# Mutations in a minibinder against an acetyltransferase

The target is [Ribosomal protein uS5]-alanine N-acetyltransferase.

Target sequence: MFGYRIREPECYFITERLIIRLACETDANRLVNYYCRNENFLKPWEPIRDSSYYQLSAWSKRLHIMAEMHRRKSAFHFLLLDKCETEVIGVINFSNVIRGAFQACYLGYSMCEIWQGKGLMYEALIPTIHFMQYQQQMHRIMANYMPHNHRSGNLLKRIGFKPEGYAKAYLQINGEWRDHILMSLITKSNQE

Starting binder: MRKSFREEFRELLKNQREDFELFLEYQRHSGVKDPSTFEFNLPFQLMSMFFQLQDFFQRQRRR

Folding the sequences together gives this model.
């Protein structure tokens, strides 16, 4: 934070250890480095990607599209950054934002292998989920995880997500159709 | 300064087209080879468009 100012009141968060903000077009190198460094660690948990996913030009193009989605509020792609904003520690993505009678979205996230086990994703999910619940007025946030992904399951439960179902062969992850446990978080503004 | 029904409806459809085009462009540049991702996300995009139309017509009935 020293020597610069990054402020958008609704989409910028400073926590104990992190700066959290929406990805923008100037982040292409940061994201290429994140995914290249963590490719083997993330591979079992993510869909198969072609080689363009690890190339700078592909990320420049993708970030342009993502920035427009942020402006239109149809998706929110947050970066978890160190305090100097030099390294992407993790990502938090809210997608399939459906307003109106459904008023819900999906949550996905990932983190650097070297930063695992330090409570950083929990630290980042609290303010970003709060933003989606109260600033973007999402009634419901859905998140799914594979049953053997105990770290993710424990994190979602700790935040307050509750299981809603079990989806057999739900998505193709790393070339294989994988079961997922379906979780949701309901916004409490209408309770009590 | 009230917009007509026709003007409001045209604006709604224009915004839906732009959102759908953006969705398609994002999916095209996802780098994902696995087929389930597009098929999983498309129904949600269509659902969003449907609820926007439903909400629009409900508001028009109340005028």
């Amino acid at each position: 934070m020293f020597g610069y100012r990054i402020r958008e009141p609704e989409c910028y968060f400073i926590t104990e250890r992190l700066i959290i903000r929406l990805a923008c077009e100037t982040d292409a190198n940061r994201l290429v480095n994140y995914y290249c460094r963590n490719e083997n660690f993330l591979k079992p948990w993510e869909p198969i990607r072609d080689s363009s996913y690890y190339q700078l030009s592909a990320w420049s193009k993708r970030l342009h599209i993502m920035a427009e989605m942020h402006r239109r509020k149809s998706a929110f792609h947050f970066l978890l950054l160190d305090k100097c904003e030099t390294e992407v520690i993790g990502v938090i993505n809210f997608s399939n934002v459906i307003r109106g009678a459904f008023q819900a979205c999906y949550l996905g996230y990932s983190m650097c292998e070297i930063w695992q086990g330090k409570g950083l994703m929990y630290e980042a999910l609290i303010p970003t989920i709060h933003f989606m619940q109260y600033q973007q007025q999402m009634h419901r946030i859905m998140a799914n995880y594979m049953p053997h992904n105990h770290r993710s399951g424990n994190l979602l439960k700790r935040i307050g997500f509750k299981p809603e179902g079990y989806a057999k062969a739900y998505l193709q992850i790393n070339g294989e159709w994988r079961d997922h446990i379906l979780m949701s978080l309901i916004t409490k503004s209408n309770q009590e | 300064m009230r917009k007509s029904f026709r003007e409001e409806f045209r604006e709604l459809l224009k915004n839906q087209r732009e959102d759908f085009e953006l969705f398609l462009e994002y999916q095209r540049h996802s780098g994902v080879k696995d087929p389930s991702t597009f098929e999983f996300n498309l129904p949600f995009q269509l659902m969003s468009m449907f609820f926007q139309l439903q909400d629009f017509f409900q508001r028009q009935r109340r005028r």

All structures and binding effects described here are computed predictions, not laboratory measurements.

## The binder's two helices

Problem: Suppose someone swaps in T37I/F44N/F51Y. Is that an upgrade for binding?

Solution: Yes, a predicted upgrade. In helix 2, I37 packs against target P47 and L171, where threonine only grazed P47. N44 keeps target N96 and I98 but loses Y106, while Y51 adds target I98 to A101 and F102. Added hydrophobic contact may explain the gain, though no mutation is tested alone. All three carry forward into the best design so far, the basis for each new candidate.

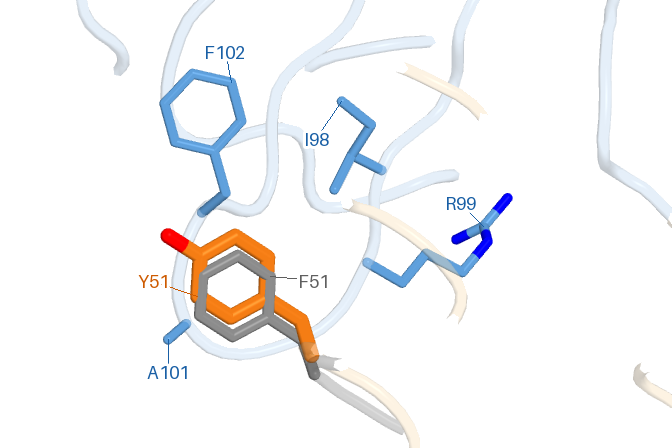
F51Y, with the old side chain gray, the new one orange, and target I98, R99, A101 and F102 blue. Only one of the repeated predictions is pictured each time, with dashes for its possible hydrogen bonds; the text counts only contacts that most of the models share.

Problem: State whether E25R/K33A/S48L is favourable or unfavourable for binding.

Solution: Strongly unfavourable, by prediction. In helix 1, R25 trades a salt bridge with target K61 for one with E68, and loop residue A33 loses target R49. L48 still touches target I98, but binder N44 and M47 no longer do, suggesting that leucine crowds its neighbours.

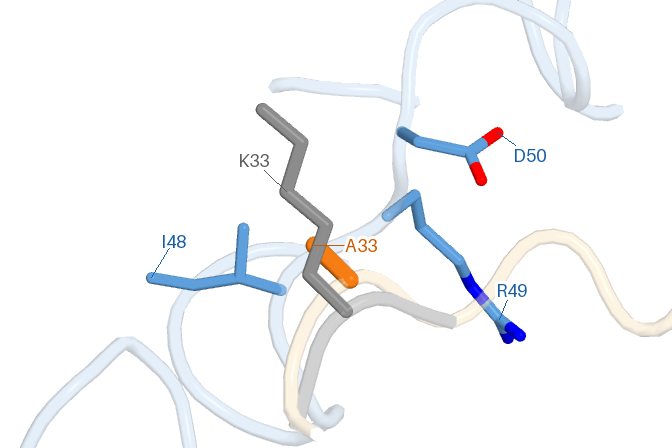
K33A beside target I48, R49 and D50.

Problem: After N15G/D19E/S48E, how well does this binder bind?

Solution: Probably far less well, with no reliable pose predicted. Binder N15 and D19 previously held target R72, and S48 touched target I98. Glycine may destabilise helix 1, but there are no trustworthy new contacts to show the cause.

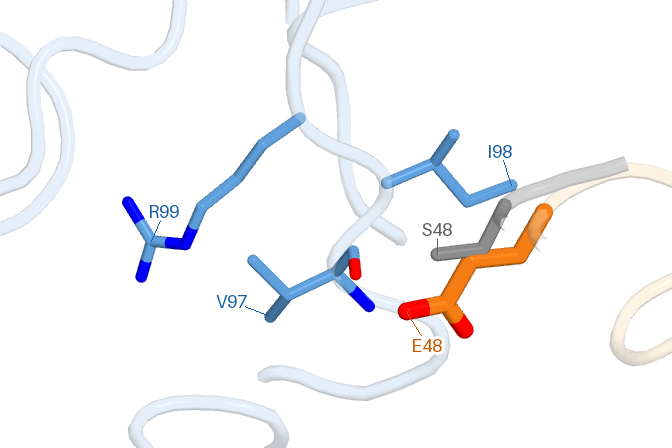
S48E with target V97, I98 and R99.

## The connecting loop and its flanks

Problem: Would V32F/K33V disrupt binding to the target?

Solution: Yes, modelled binding weakens. F32 adds target P47 to R49, and V33 keeps lysine's contacts with target I48, R49 and D50. Binder Y26 gains hydrogen bonds to target R62 and H77, while E25 loses its salt bridge to target K61. These mixed changes do not clearly explain the decline.

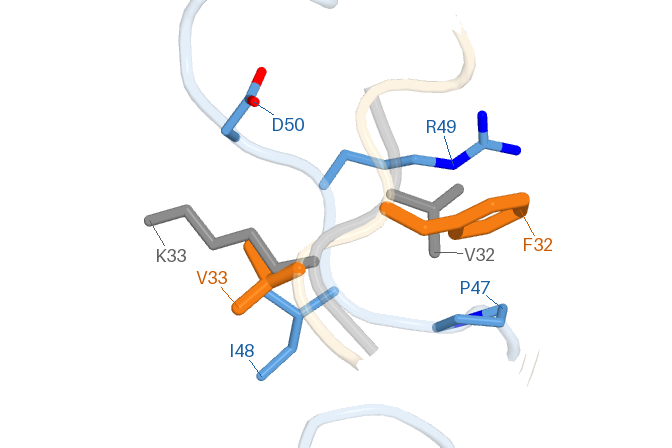
V32F/K33V beside target P47, I48, R49 and D50.

Problem: Would swapping in E18Q/E25K/D34W be an upgrade?

Solution: No, a computed downgrade. Q18 reduces a salt bridge with target R72 to a hydrogen bond, and K25 cannot pair with target K61. W34 gives up aspartate's contacts with target P47 and Q172, and neighbouring K33 loses its backbone bond to target I48. Lost charge pairing and a displaced loop may both contribute.

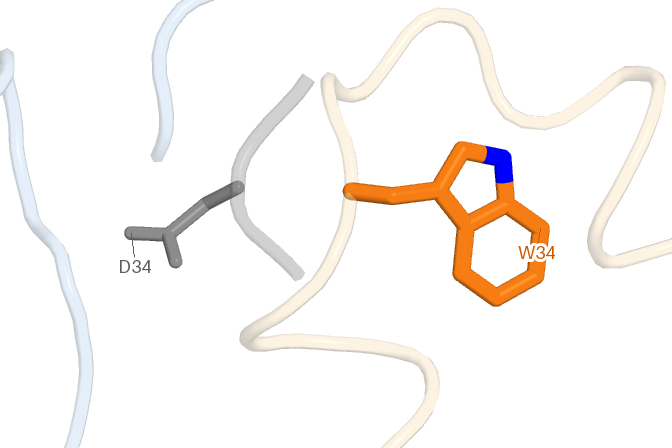
D34W, with the old binder laid onto the new pose and no target residue near enough to draw.

Problem: Is L22R/E25S/F40Y favourable or unfavourable for binding?

Solution: Very unfavourable in the prediction, which cannot place the binder with confidence. Binder L22 lay against target I65, E68 and M69, E25 paired with target K61, and F40 met target Y106, Y170 and L171. Adding polar groups to largely hydrophobic contacts is plausibly costly.

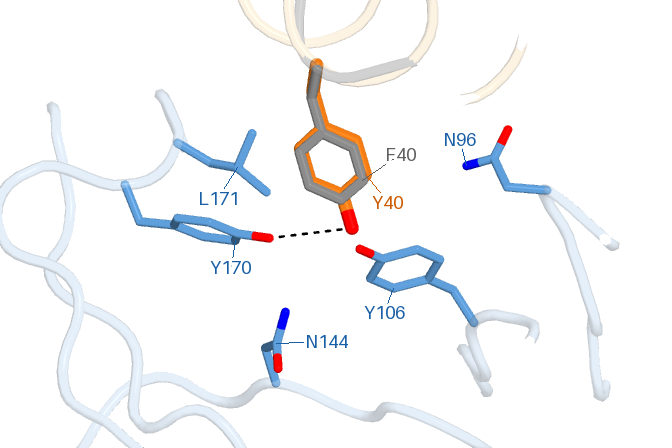
F40Y among target Y106, Y170 and L171.

## Helix 2 and the loop leading into it

Problem: How well does the binder bind after S48N/Q60A?

Solution: Probably better than before, the prediction says. N48 keeps serine's contact with target I98 and adds a hydrogen bond to the backbone of target R99, as does binder Q52. Position 60 makes no lasting contact either way, so the longer reach of the amide at 48 is the likelier, though unproven, cause. Both mutations carry forward.

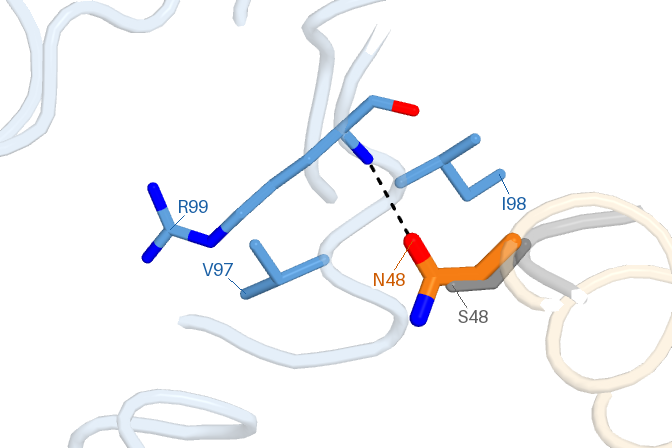
S48N beside target V97, I98 and R99.

Problem: Would I37T/N41S disrupt binding?

Solution: Yes, predicted binding is severely disrupted. T37 keeps target P47 but exchanges L171 for Q172, and the shorter S41 loses asparagine's hydrogen bond to target N96. Binder D34 and S36 also let go of target Q172, and F40 of target Y106, suggesting that the start of helix 2 loosens.

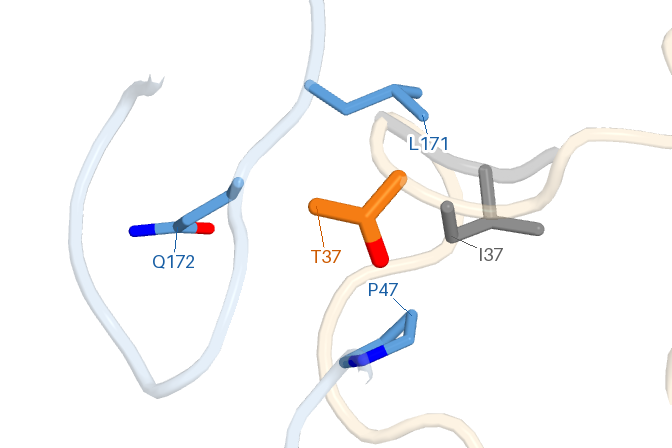
I37T with target P47, L171 and Q172.

Problem: Suppose E25D/D34N goes in. Is that an upgrade?

Solution: No, it is modelled as a downgrade. D25 still touches target I65, and N34 adds a hydrogen bond to its existing contact with target Q172. Farther away, binder Q52 loses its bond to target R99. The local contacts leave the result unexplained.

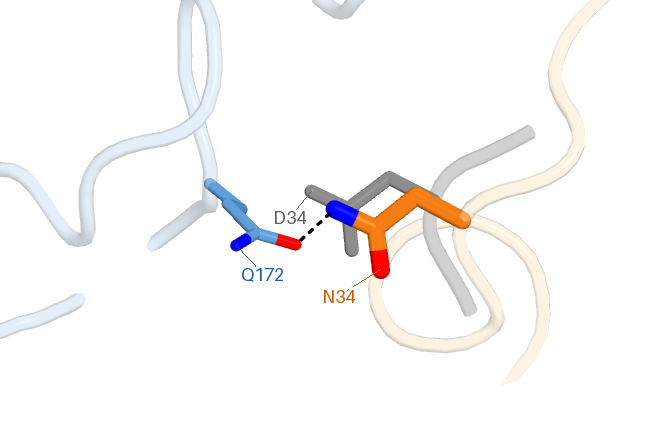
D34N beside target Q172.

Problem: State whether Q16L/R28K/D34N is favourable or unfavourable.

Solution: Unfavourable, as computed. Helix 1 positions 16 and 28 have no stable target contact before or after. N34 again bonds to target Q172, and binder Y26 and Q45 gain contacts, but K33, Y51 and Q52 lose links to target I48, I98 and R99 respectively. A second decline with D34N hints that aspartate suits this loop better.

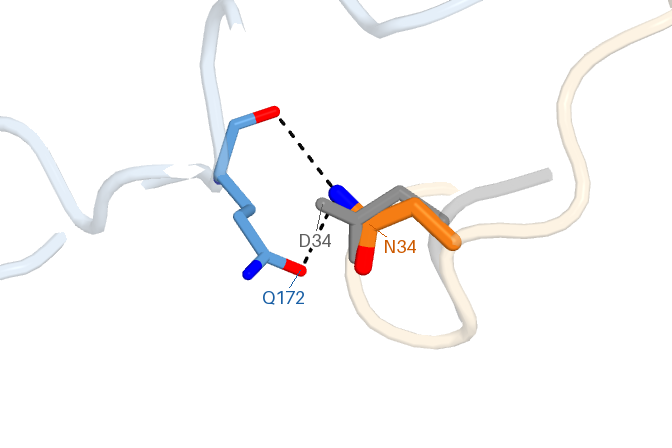
D34N with target Q172.

## The helical faces against the target

Problem: After N15V/F40Y/Q54E, how well does this binder bind?

Solution: It is expected to bind far less well. V15 retains the backbone bond to target R72, while E54 loses a faint contact with target A101. Y40 keeps phenylalanine's partners and adds a hydrogen bond to target Y170, yet binder N44 and M47 leave target I98. Accommodating the hydroxyl may shift helix 2.

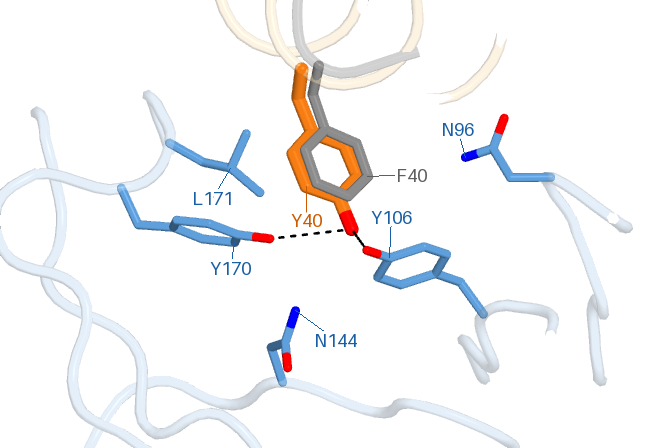
F40Y with target N96, Y106, Y170 and L171.

Problem: Would D19E/L22M/K33F disrupt binding?

Solution: Yes, the predicted loss is large, and no dependable pose emerges. Binder D19 had paired with target R72, L22 had rested on target I65, E68 and M69, and K33 had met target I48 and D50. Both candidates containing D19E lack a clear pose, so side-chain length may matter there, although other mutations accompany it each time.

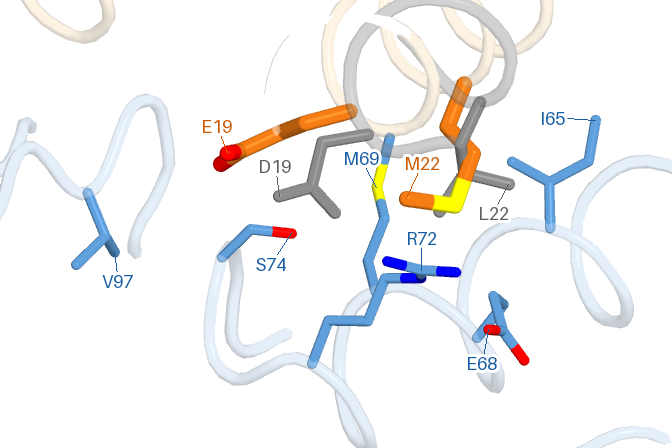
D19E/L22M near target I65, E68, M69 and R72.

Problem: Suppose someone introduces K14Q/Y26F/P43K. Is that an upgrade?

Solution: Yes, a computed upgrade. In helix 1, F26 keeps tyrosine's contacts with target I65, M66 and M69, a nonpolar patch that may prefer a ring without a hydroxyl. Positions 14 and 43 never settle against the target, though replacing proline could steady helix 2. The contacts cannot separate these explanations. All three mutations carry forward.

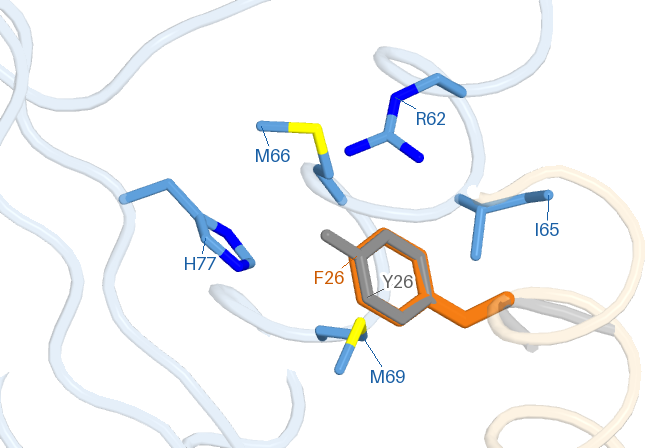
Y26F among target R62, I65, M66, M69 and H77.

Problem: Is E25A/F26L/K33E favourable or unfavourable for binding?

Solution: Highly unfavourable, as modelled. A25 loses the salt bridge to target K61, and the smaller L26 loses target M66. Where K33 only brushed target I48 and D50, E33 puts a negative charge near D50. Each change could contribute.

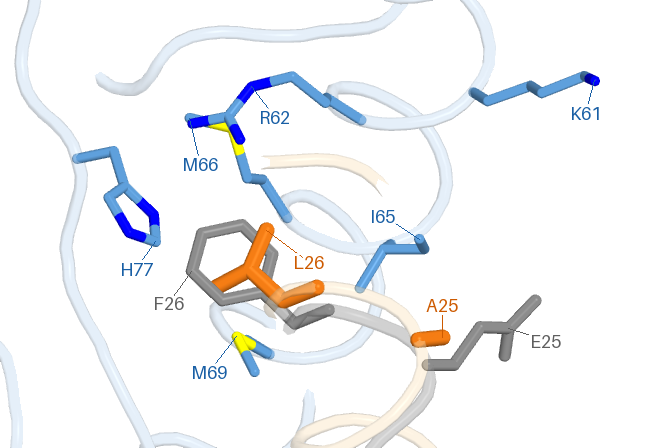
E25A/F26L with target K61, I65, M66 and M69.

Problem: With M47I/Q52W, how well does the binder bind?

Solution: Probably less well, by prediction. In helix 2, I47 keeps target I98 but loses F102, perhaps because it lacks methionine's reach. W52 merely skims target R99, where glutamine had no persistent contact, and binder E25 loses its salt bridge to target K61.

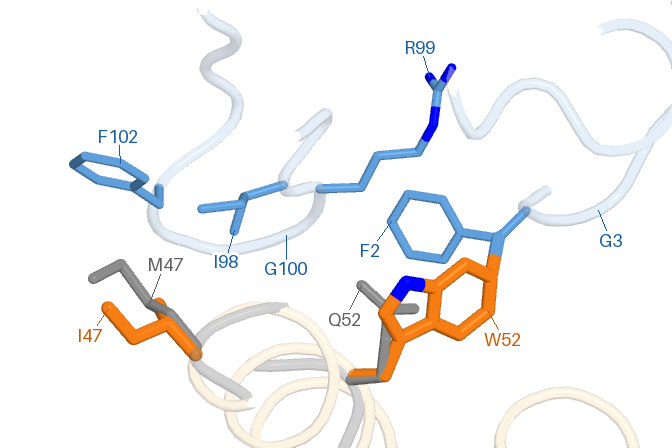
M47I/Q52W near target I98, R99, G100 and F102.

## The whole interface

The best design overall carries K14Q/Y26F/T37I/P43K/F44N/S48N/F51Y and is predicted to bind far better than the start.

Final binder: MRKSFREEFRELLQNQREDFELFLEFQRHSGVKDPSIFEFNLKNQLMNMFYQLQDFFQRARRR

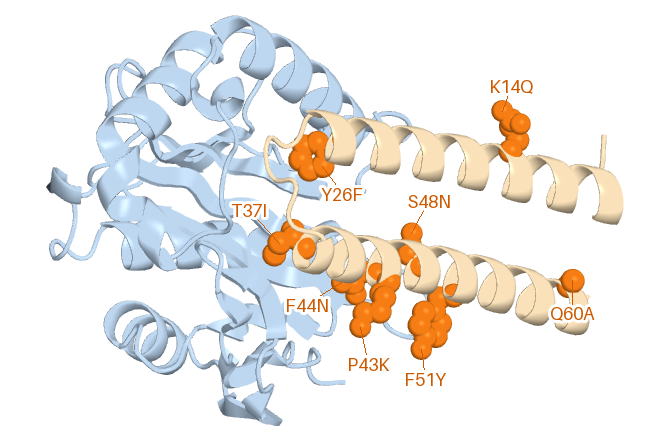
The final complex, with the target pale blue, the binder pale orange and side chains that differ from the start as orange spheres.

On helix 1, the predictions favour acidic E18 and D19 around target R72, and E25 opposite target K61. Hydrophobic L22 and F26 together cover target I65, M66 and M69. In the loop, G31 bonds backbone to backbone with target D50, and D34 rests against target Q172.

On helix 2, they favour nonpolar I37 and F40 around target L171, with long M47 and aromatic Y51 against target F102. Small polar side chains complete the face: S36, N41 and N48 hydrogen-bond to target Q172, N96 and R99 respectively, and N44 touches target N96 and I98.

The predictions disfavour candidates that lengthen binder D19, replace L22, E25, K33 or D34, add a hydroxyl to F40, shrink F26 or N41, or bring negative charge near target D50. Because every candidate combines mutations, these preferences for single positions remain inferences.